# Side-chain requirements of a minibinder against thioredoxin

The surface around the active site of thioredoxin poses a problem of mixed chemistry. An exposed tryptophan and small nonpolar residues lie beside a charged arginine and stretches of open backbone, so a binder has to cover hydrophobic patches while replacing the water it strips from polar groups. The variants of a 94-residue minibinder compared here meet this problem in different ways. All structures and binding outcomes are computed predictions, and none has been tested by experiment.

Target sequence: MATDTAATTGTASPDEPLYVNGQTELDDVTSDNDVVLADFYADWCGPCQMLEPVVETLAEQTDAAVAKIDVDENQALASAYGVRGVPTLVLFADGEQVEEVVGLQDEDALKDLIESYTE

Starting binder sequence: RKYTKKDWFGKGAKYYYLKDAKVYDKNGNYVTIAEDVYIEKDKDGNAYAEVWLEDEPDEAYYANQNAKKGNRLAFLIDGVLHYIDFKESELIPQ

This is the structural model for those sequences.
């Protein structure tokens, strides 16, 4: 496991999605990372399974942290962010929601969106 | 409110409309009416829908069709799973 250069900078370099439960954990991720892509998903959702390799690639290939949130285990969090269906992707920049993308999206479109906030 | 024809699946997608669809919770209880449901289907049987509820006219809900249950749309109201079941004969081609 590679050691980050500084634990206090909030520039974590997660290369795999993080599984998040509850608002406190999401707040920790959004405070520790300049850009966070939150992937609201469910096990019953076929298109969510198609999105899994896409968000894994984004975690690996971009500076965004990816936070996966199971809506069946996190009903209050889904409600708090107005999630009305899955998959729903919410992009945070500097701790604030800046984008919401509903439905299946291709990798290049999501990568372009993330990169518009990492400059 | 504005109907948006989302291009969830891109080129080759087919579009349908469903009027006054009943919404059920996960226990099968009737909850409300979806006055307008705008459905996009791909060639592989996936469907996404923009769902407009009678009692929430200003914002849509977004549903998807589970691959194993082809005539059922699922979405979240306040984080809780809800369903629309439909027959193919009820779909109005767009």
């Amino acid at each position: 496991m590679a050691t980050d250069t500084a634990a206090t900078t909030g520039t974590a370099s997660p290369d795999e999605p993080l599984y998040v439960n509850g608002q406190t954990e999401l707040d920790d991720v959004t405070s520790d990372n300049d850009v966070v892509l939150a992937d609201f998903y469910a096990d019953w959702c076929g298109p969510c399974q198609m999105l899994e390799p896409v968000v894994e690639t984004l975690a690996e290939q971009t500076d965004a942290a990816v936070a996966k949130i199971d809506v069946d285990e996190n009903q209050a969090l889904a409600s708090a962010y107005g999630v009305r269906g899955v998959p729903t992707l919410v992009l945070f920049a500097d701790g604030e929601q800046v984008e919401e993308v509903v439905g299946l999206q291709d990798e290049d479109a999501l990568k372009d969106l993330i990169e518009s906030y990492t400059e | 409110r504005k109907y948006t024809k989302k291009d969830w699946f891109g080129k080759g997608a087919k579009y349908y409309y469903l009027k006054d669809a009943k919404v059920y919770d996960k226990n099968g209880n009737y909850v409300t009416i979806a006055e307008d449901v705008y459905i996009e289907k791909d060639k592989d049987g996936n469907a996404y829908a923009e769902v407009w509820l009678e009692d929430e006219p200003d914002e849509a809900y977004y549903a998807n069709q589970n691959a194993k249950k082809g005539n059922r749309l699922a979405f979240l109201i306040d984080g809780v799973l809800h369903y629309i079941d439909f027959k193919e004969s009820e779909l109005i081609p767009q």

In the starting model, binder residues Glu56, Glu59, Ala60, Tyr61 and Leu76 surround target Arg84, while binder Ala74 and Leu81 rest against target Trp44. Binder Trp8, Tyr48, Tyr62 and Asn64 cover the target from Pro47 and Val86 across to Val102, Gly103 and Leu104. Each step makes one mutation in the baseline, the best binder up to that point, and is judged against it.

## Around target Arg84 and the adjoining helix

The first step mutates phenylalanine 75 to tyrosine in the binder's sixth strand, where the original ring only grazes target Arg84. The variant shows far poorer predicted binding and is set aside. No reliable bound arrangement emerges, so contacts cannot explain the loss, although the added hydroxyl may be hard to accommodate in the binder's own fold.

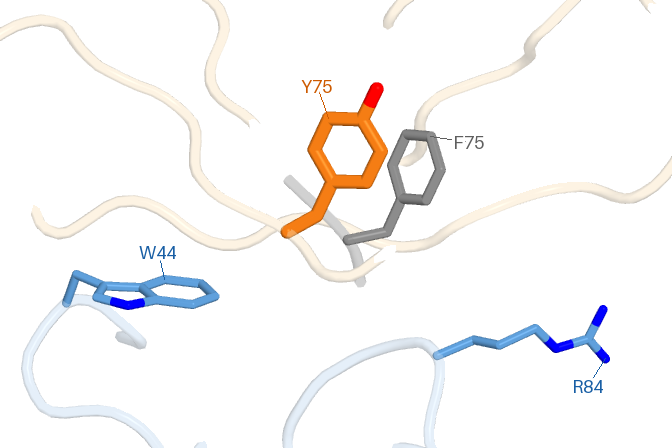
Phenylalanine 75 to tyrosine, with the old side chain in gray, the new one in orange, and target Trp44 and Arg84 in blue. The close-ups each come from a single predicted structure, whose polar contacts are dashed; some don't hold up in repeat predictions, and the text doesn't count them.

Binder Glu59, in a loop, lies against target Arg84, forms a salt bridge with it and hydrogen-bonds to it through the backbone. When glutamate 59 to methionine is introduced, predicted binding holds steady, and the baseline is retained. Methionine keeps only the packing, and binder Tyr48 loses contact with target Gly103. The charge here appears dispensable, perhaps because binder Glu56 also pairs with the arginine.

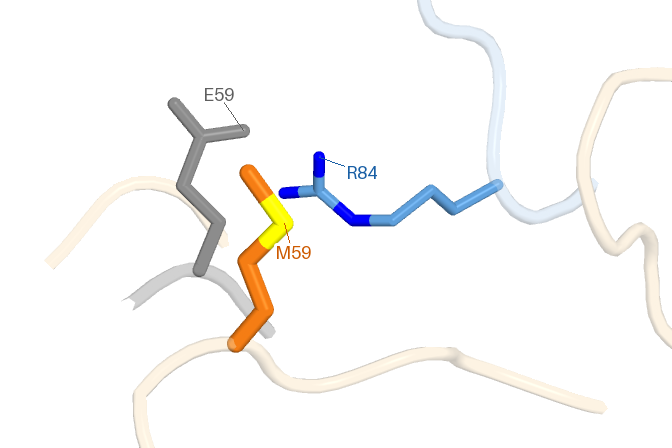
Glutamate 59 to methionine, beside target Arg84.

Aspartate 78 to leucine alters a binder loop residue at the fringe of Gln75 and Ser79 in a target helix. With this mutation applied, modelled binding is maintained, and the baseline keeps its aspartate. Leucine merely brushes target Ser79, which suggests a position too peripheral for either charge or hydrophobicity to count for much.

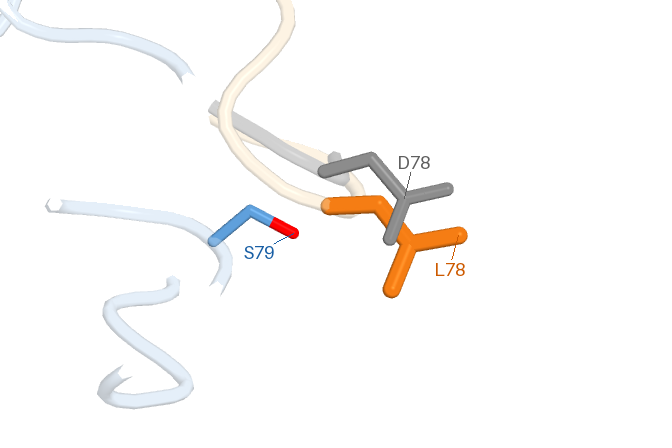
Aspartate 78 to leucine, with target Ser79.

The neighbouring binder residue, Gly79, lightly touches target Val71, Gln75, Ala78 and Ser79. Carrying glycine 79 to tyrosine, the binder is expected to engage the target less readily, and glycine stays. The model cannot place this variant with confidence. The loop may lack room for a side chain, or may need a backbone conformation that glycine adopts most easily.

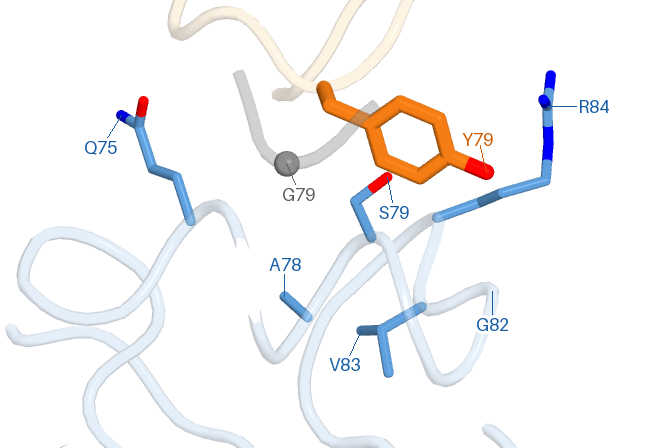
Glycine 79 to tyrosine, with target residues including Gln75, Ala78, Ser79 and Arg84.

Leucine 76 to phenylalanine changes a sixth-strand residue that nestles against target Val71, Arg84 and Gly85 and pairs its backbone with that of Arg84. The change seems to hurt predicted binding and is dropped. Its bound geometry is too uncertain to interpret, but a larger, rigid ring plausibly fits poorly where the two backbones approach closely.

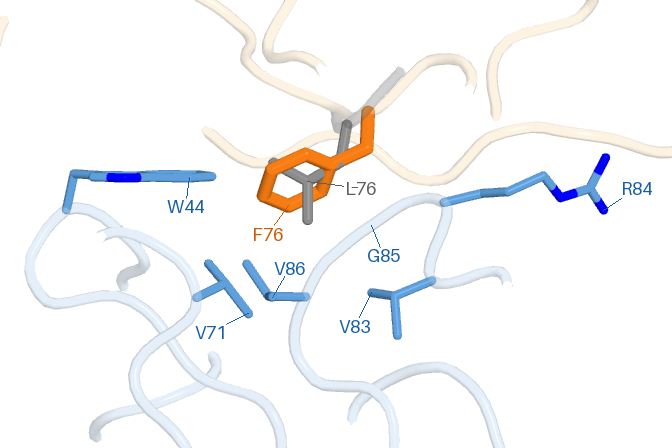
Leucine 76 to phenylalanine, among target residues including Trp44, Val71, Arg84 and Gly85.

The next step mutates glutamate 59 to glutamine, preserving the shape of this partner of target Arg84 while removing its charge. The variant shows essentially unchanged computed binding, and the baseline stands. Like methionine, glutamine retains only packing against the arginine. Binder Glu56 also loses its salt bridge, and binder Trp8 and Leu76 lose contact with target Gly103 and Gly85, respectively. That these losses are tolerated suggests that salt bridges alone do not hold this region together.

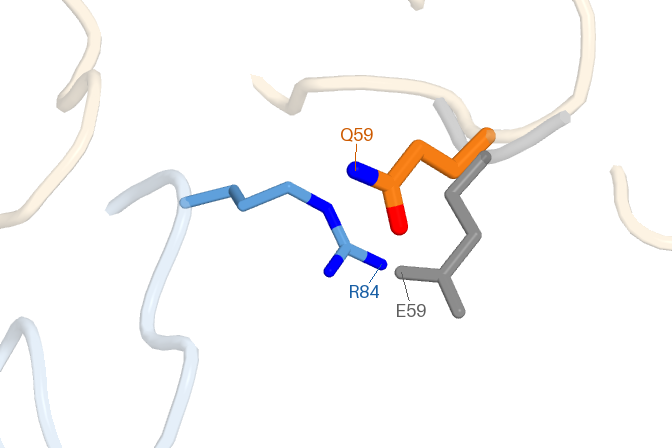
Glutamate 59 to glutamine, beside target Arg84.

In the same binder loop, Ala60 hydrogen-bonds to target Arg84 through its backbone. When alanine 60 to proline is introduced, predicted binding improves, and this variant becomes the baseline. The hydrogen bond persists and no contact is added. Because proline restricts backbone rotation, a reasonable inference is that it holds the loop in a shape suited to the arginine.

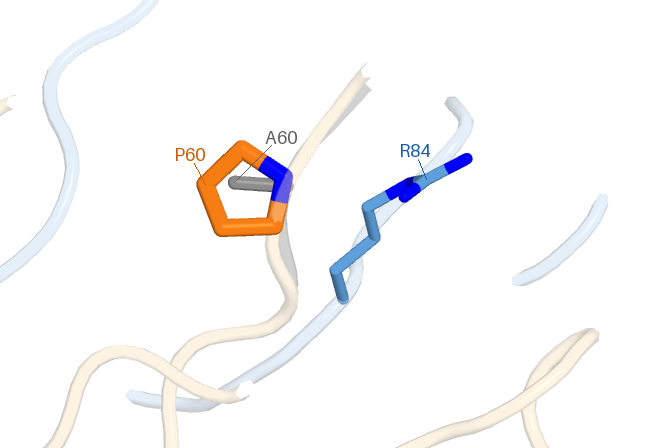
Alanine 60 to proline, with target Arg84.

Tyrosine 61 to glutamate replaces a ring on the binder's fifth strand that lies against target Arg84. With this mutation applied, modelled binding is greatly reduced, so tyrosine is kept. Glutamate forms a salt bridge with the arginine, but binder Glu59 and Leu76 lose their backbone hydrogen bonds to it, and Leu76 its packing against it as well. The ring probably positions the arginine for its other partners in a way that an added charge cannot.

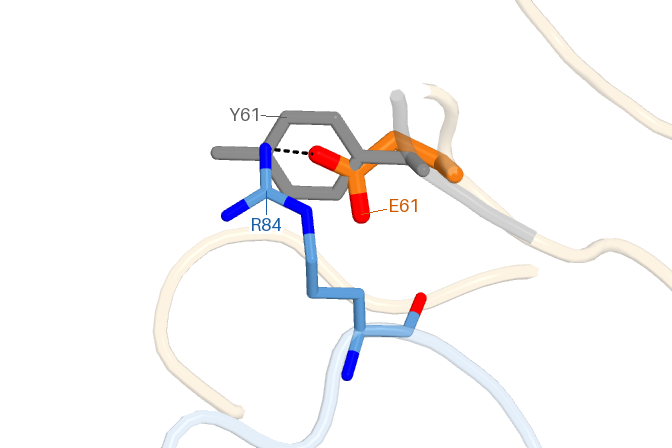
Tyrosine 61 to glutamate, with target Arg84.

Binder Glu56 reaches from its loop to form a salt bridge with target Arg84. After mutation of glutamate 56 to asparagine, the binder is predicted to bind less readily, and the baseline is unaltered. The shorter, neutral side chain scarcely reaches the arginine. Lost reach and charge may both contribute, since the bridge also disappears in the Gln59 variant without an evident penalty.

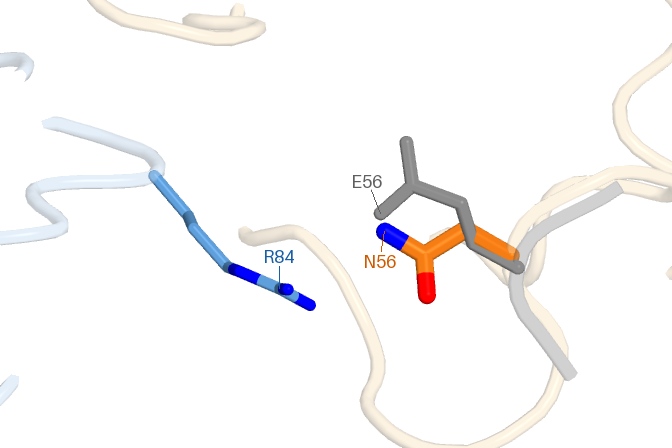
Glutamate 56 to asparagine, with target Arg84.

## Target Trp44 and the helical rim

Alanine 74 to isoleucine enlarges a sixth-strand residue that rests on target Trp44. The change seems to do little to predicted binding and is not carried forward. Isoleucine meets the same indole ring and finds no further partner, so a methyl group may already supply the useful contact.

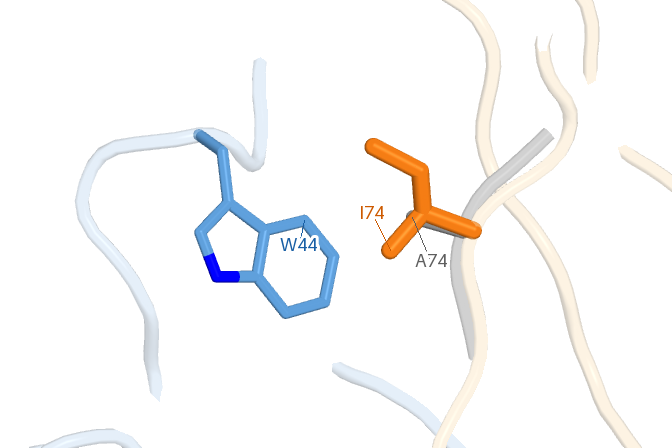
Alanine 74 to isoleucine, against target Trp44.

Glycine 79 to aspartate returns to the binder loop that skims target Val71 and the helix bearing Gln75, Ala78 and Ser79. The variant shows much poorer computed binding and is discarded. As with tyrosine, no dependable complex is obtained. Losses with such different side chains point to a need for glycine's small size or conformational freedom.

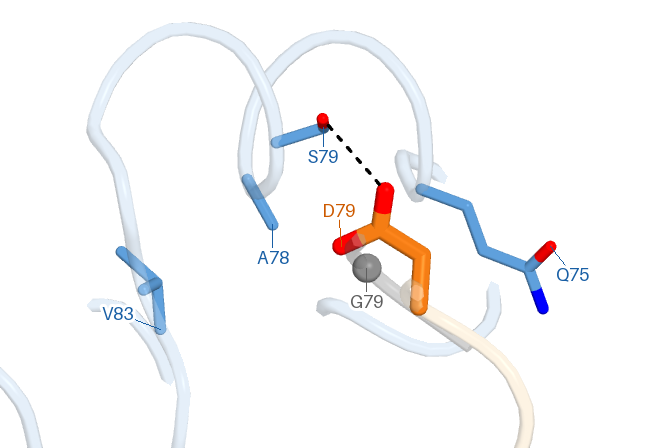
Glycine 79 to aspartate, with target Gln75, Ala78, Ser79 and Val83.

## The surface between target Pro47 and Val102

In the current baseline, binder Tyr62 on the fifth strand contacts target Val102 and pairs its backbone with that of target Arg84. When tyrosine 62 to glutamine is introduced, predicted binding declines, and tyrosine remains. Glutamine still touches the valine, but the backbone hydrogen bond is lost. A flexible polar chain may seat the strand less firmly than a broad aromatic ring.

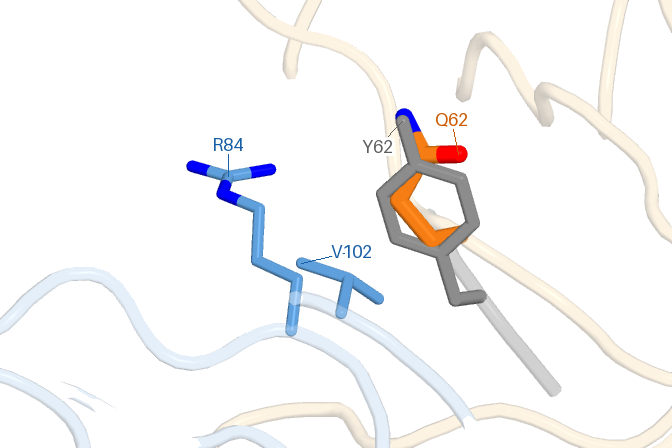
Tyrosine 62 to glutamine, with target Arg84 and Val102.

Further along that strand, asparagine 64 to serine shortens a residue that touches target Pro47 and hydrogen-bonds to the backbone of target Val86. With this mutation applied, modelled binding is greatly enhanced, and Ser64 joins Pro60 in the baseline. Serine preserves the original interactions. In addition, binder Gln65 pairs its backbone with target Gly46, and binder Phe9 settles against target Met50 and Leu104. The smaller side chain probably satisfies the same backbone while letting the surrounding surfaces close together.

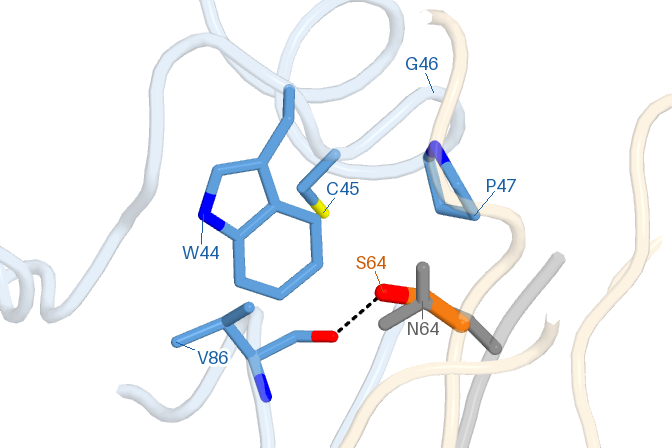
Asparagine 64 to serine, with target Trp44, Cys45, Gly46, Pro47 and Val86.

Binder Asp42, on the third strand, makes only glancing contact with target Met50. Carrying aspartate 42 to lysine, the binder is expected to bind less readily, and the mutation is not kept. Lysine does lie against the methionine, and binder Phe9, Ser64 and Asn66 gain contacts with target Pro47, Cys45 and Asp43, respectively. However, binder Ser64, Gln65 and Ala67 lose their hydrogen bonds to the target backbone at Val86, Gly46 and Trp44. The interface appears to shift, giving up bonds worth more than the contacts it gains.

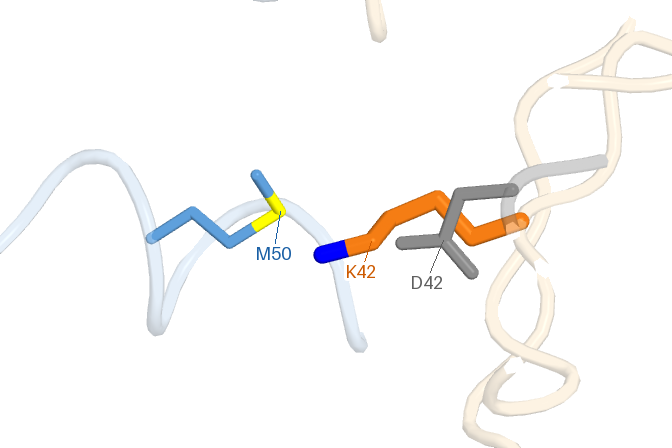
Aspartate 42 to lysine, beside target Met50.

Tyrosine 62 to tryptophan enlarges the binder ring that covers target Val102. The change seems to leave predicted binding where it is, and the baseline keeps tyrosine. Tryptophan maintains the valine contact, while binder Phe9 gains one with target Pro47. The position evidently has room for another flat aromatic side chain.

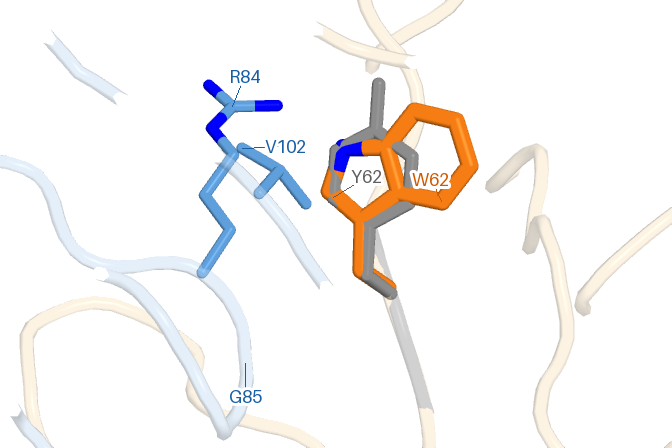
Tyrosine 62 to tryptophan, with target Arg84, Gly85 and Val102.

Tyrosine 62 to leucine exchanges the same ring over target Val102 for a branched aliphatic group. The variant shows far poorer predicted binding and is set aside. Leucine contacts target Gly85 as well as Val102, and binder Tyr48 and Asn66 gain interactions with target Leu104 and Gly46, respectively. Yet the hydrogen bonds from binder Pro60 to target Arg84 and from binder Gln65 to target Gly46 disappear, along with the packing of binder Asn66 against target Trp44. Taken with the glutamine and tryptophan variants, this suggests that aromatic shape matters here more than hydrophobicity alone.

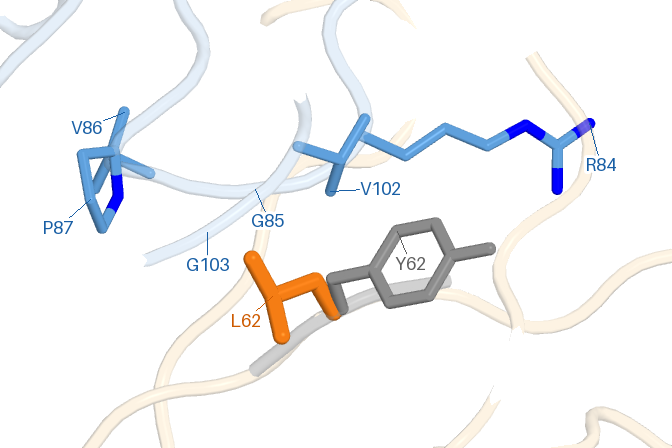
Tyrosine 62 to leucine, among target residues including Arg84, Gly85, Pro87 and Val102.

On the binder's fourth strand, Tyr48 spans target Pro47 and Gly103. When tyrosine 48 to methionine is introduced, computed binding improves, and the variant becomes the baseline. Methionine keeps these contacts, and binder Trp8 gains a hydrogen bond to the backbone of target Val102. Binder Phe9, Asn66 and Leu76 lose packing against target Met50, Trp44 and Gly85, respectively, so the contacts give no simple explanation. A slimmer, flexible side chain may fit this surface more comfortably.

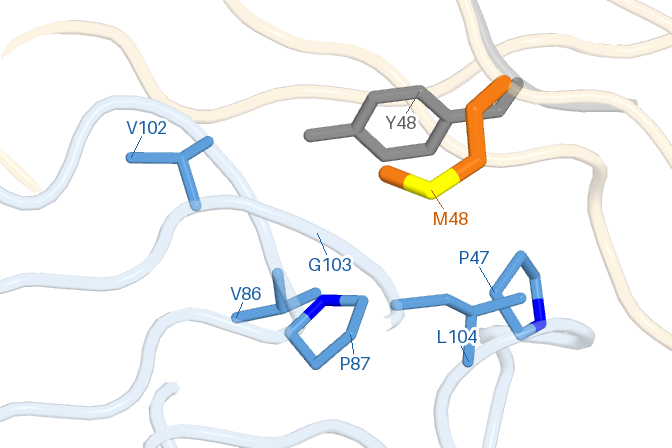
Tyrosine 48 to methionine, with target residues including Pro47, Val102, Gly103 and Leu104.

## The interface as a whole

The best design of the series combines alanine 60 to proline, asparagine 64 to serine and tyrosine 48 to methionine. It is predicted to bind far better than the starting design, and its interface is modelled with confidence.

Final binder sequence: RKYTKKDWFGKGAKYYYLKDAKVYDKNGNYVTIAEDVYIEKDKDGNAMAEVWLEDEPDEPYYASQNAKKGNRLAFLIDGVLHYIDFKESELIPQ

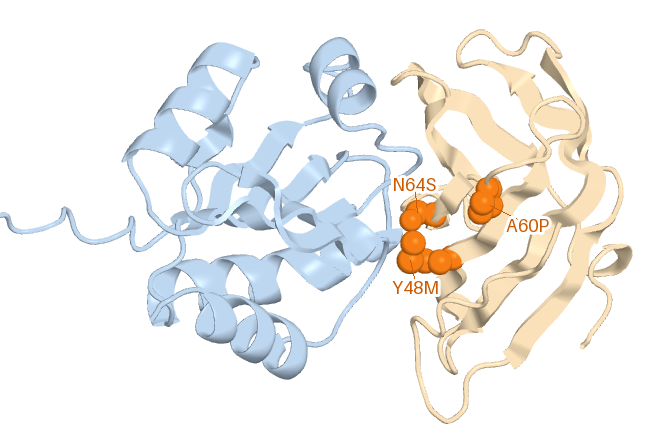
The final complex, with the target in pale blue, the binder in pale orange and the side chains that differ from the start as orange spheres.

The predictions favor a binder that encloses target Arg84 with close packing and backbone hydrogen bonds. On the binder, this means tyrosine at 61, leucine at 76, proline at 60 and glutamate at 56, whereas position 59 tolerates neutral side chains. Target Trp44 is covered by nonpolar binder residues, Leu81 and either alanine or isoleucine at 74. Between target Pro47 and Val102, the preferred binder has a small hydrogen-bonding serine at 64, a flexible methionine at 48 and an aromatic ring at 62, supported by Trp8 and Phe9 and by backbone pairing at 65 and 67.

The predictions disfavor replacing binder Gly79, adding a hydroxyl to Phe75, enlarging Leu76 to a ring, removing the ring at 61 or 62, and placing lysine at 42. More generally, they favor side chains that preserve the backbone hydrogen bonds across this interface over those that gain a local salt bridge or extra packing at their expense.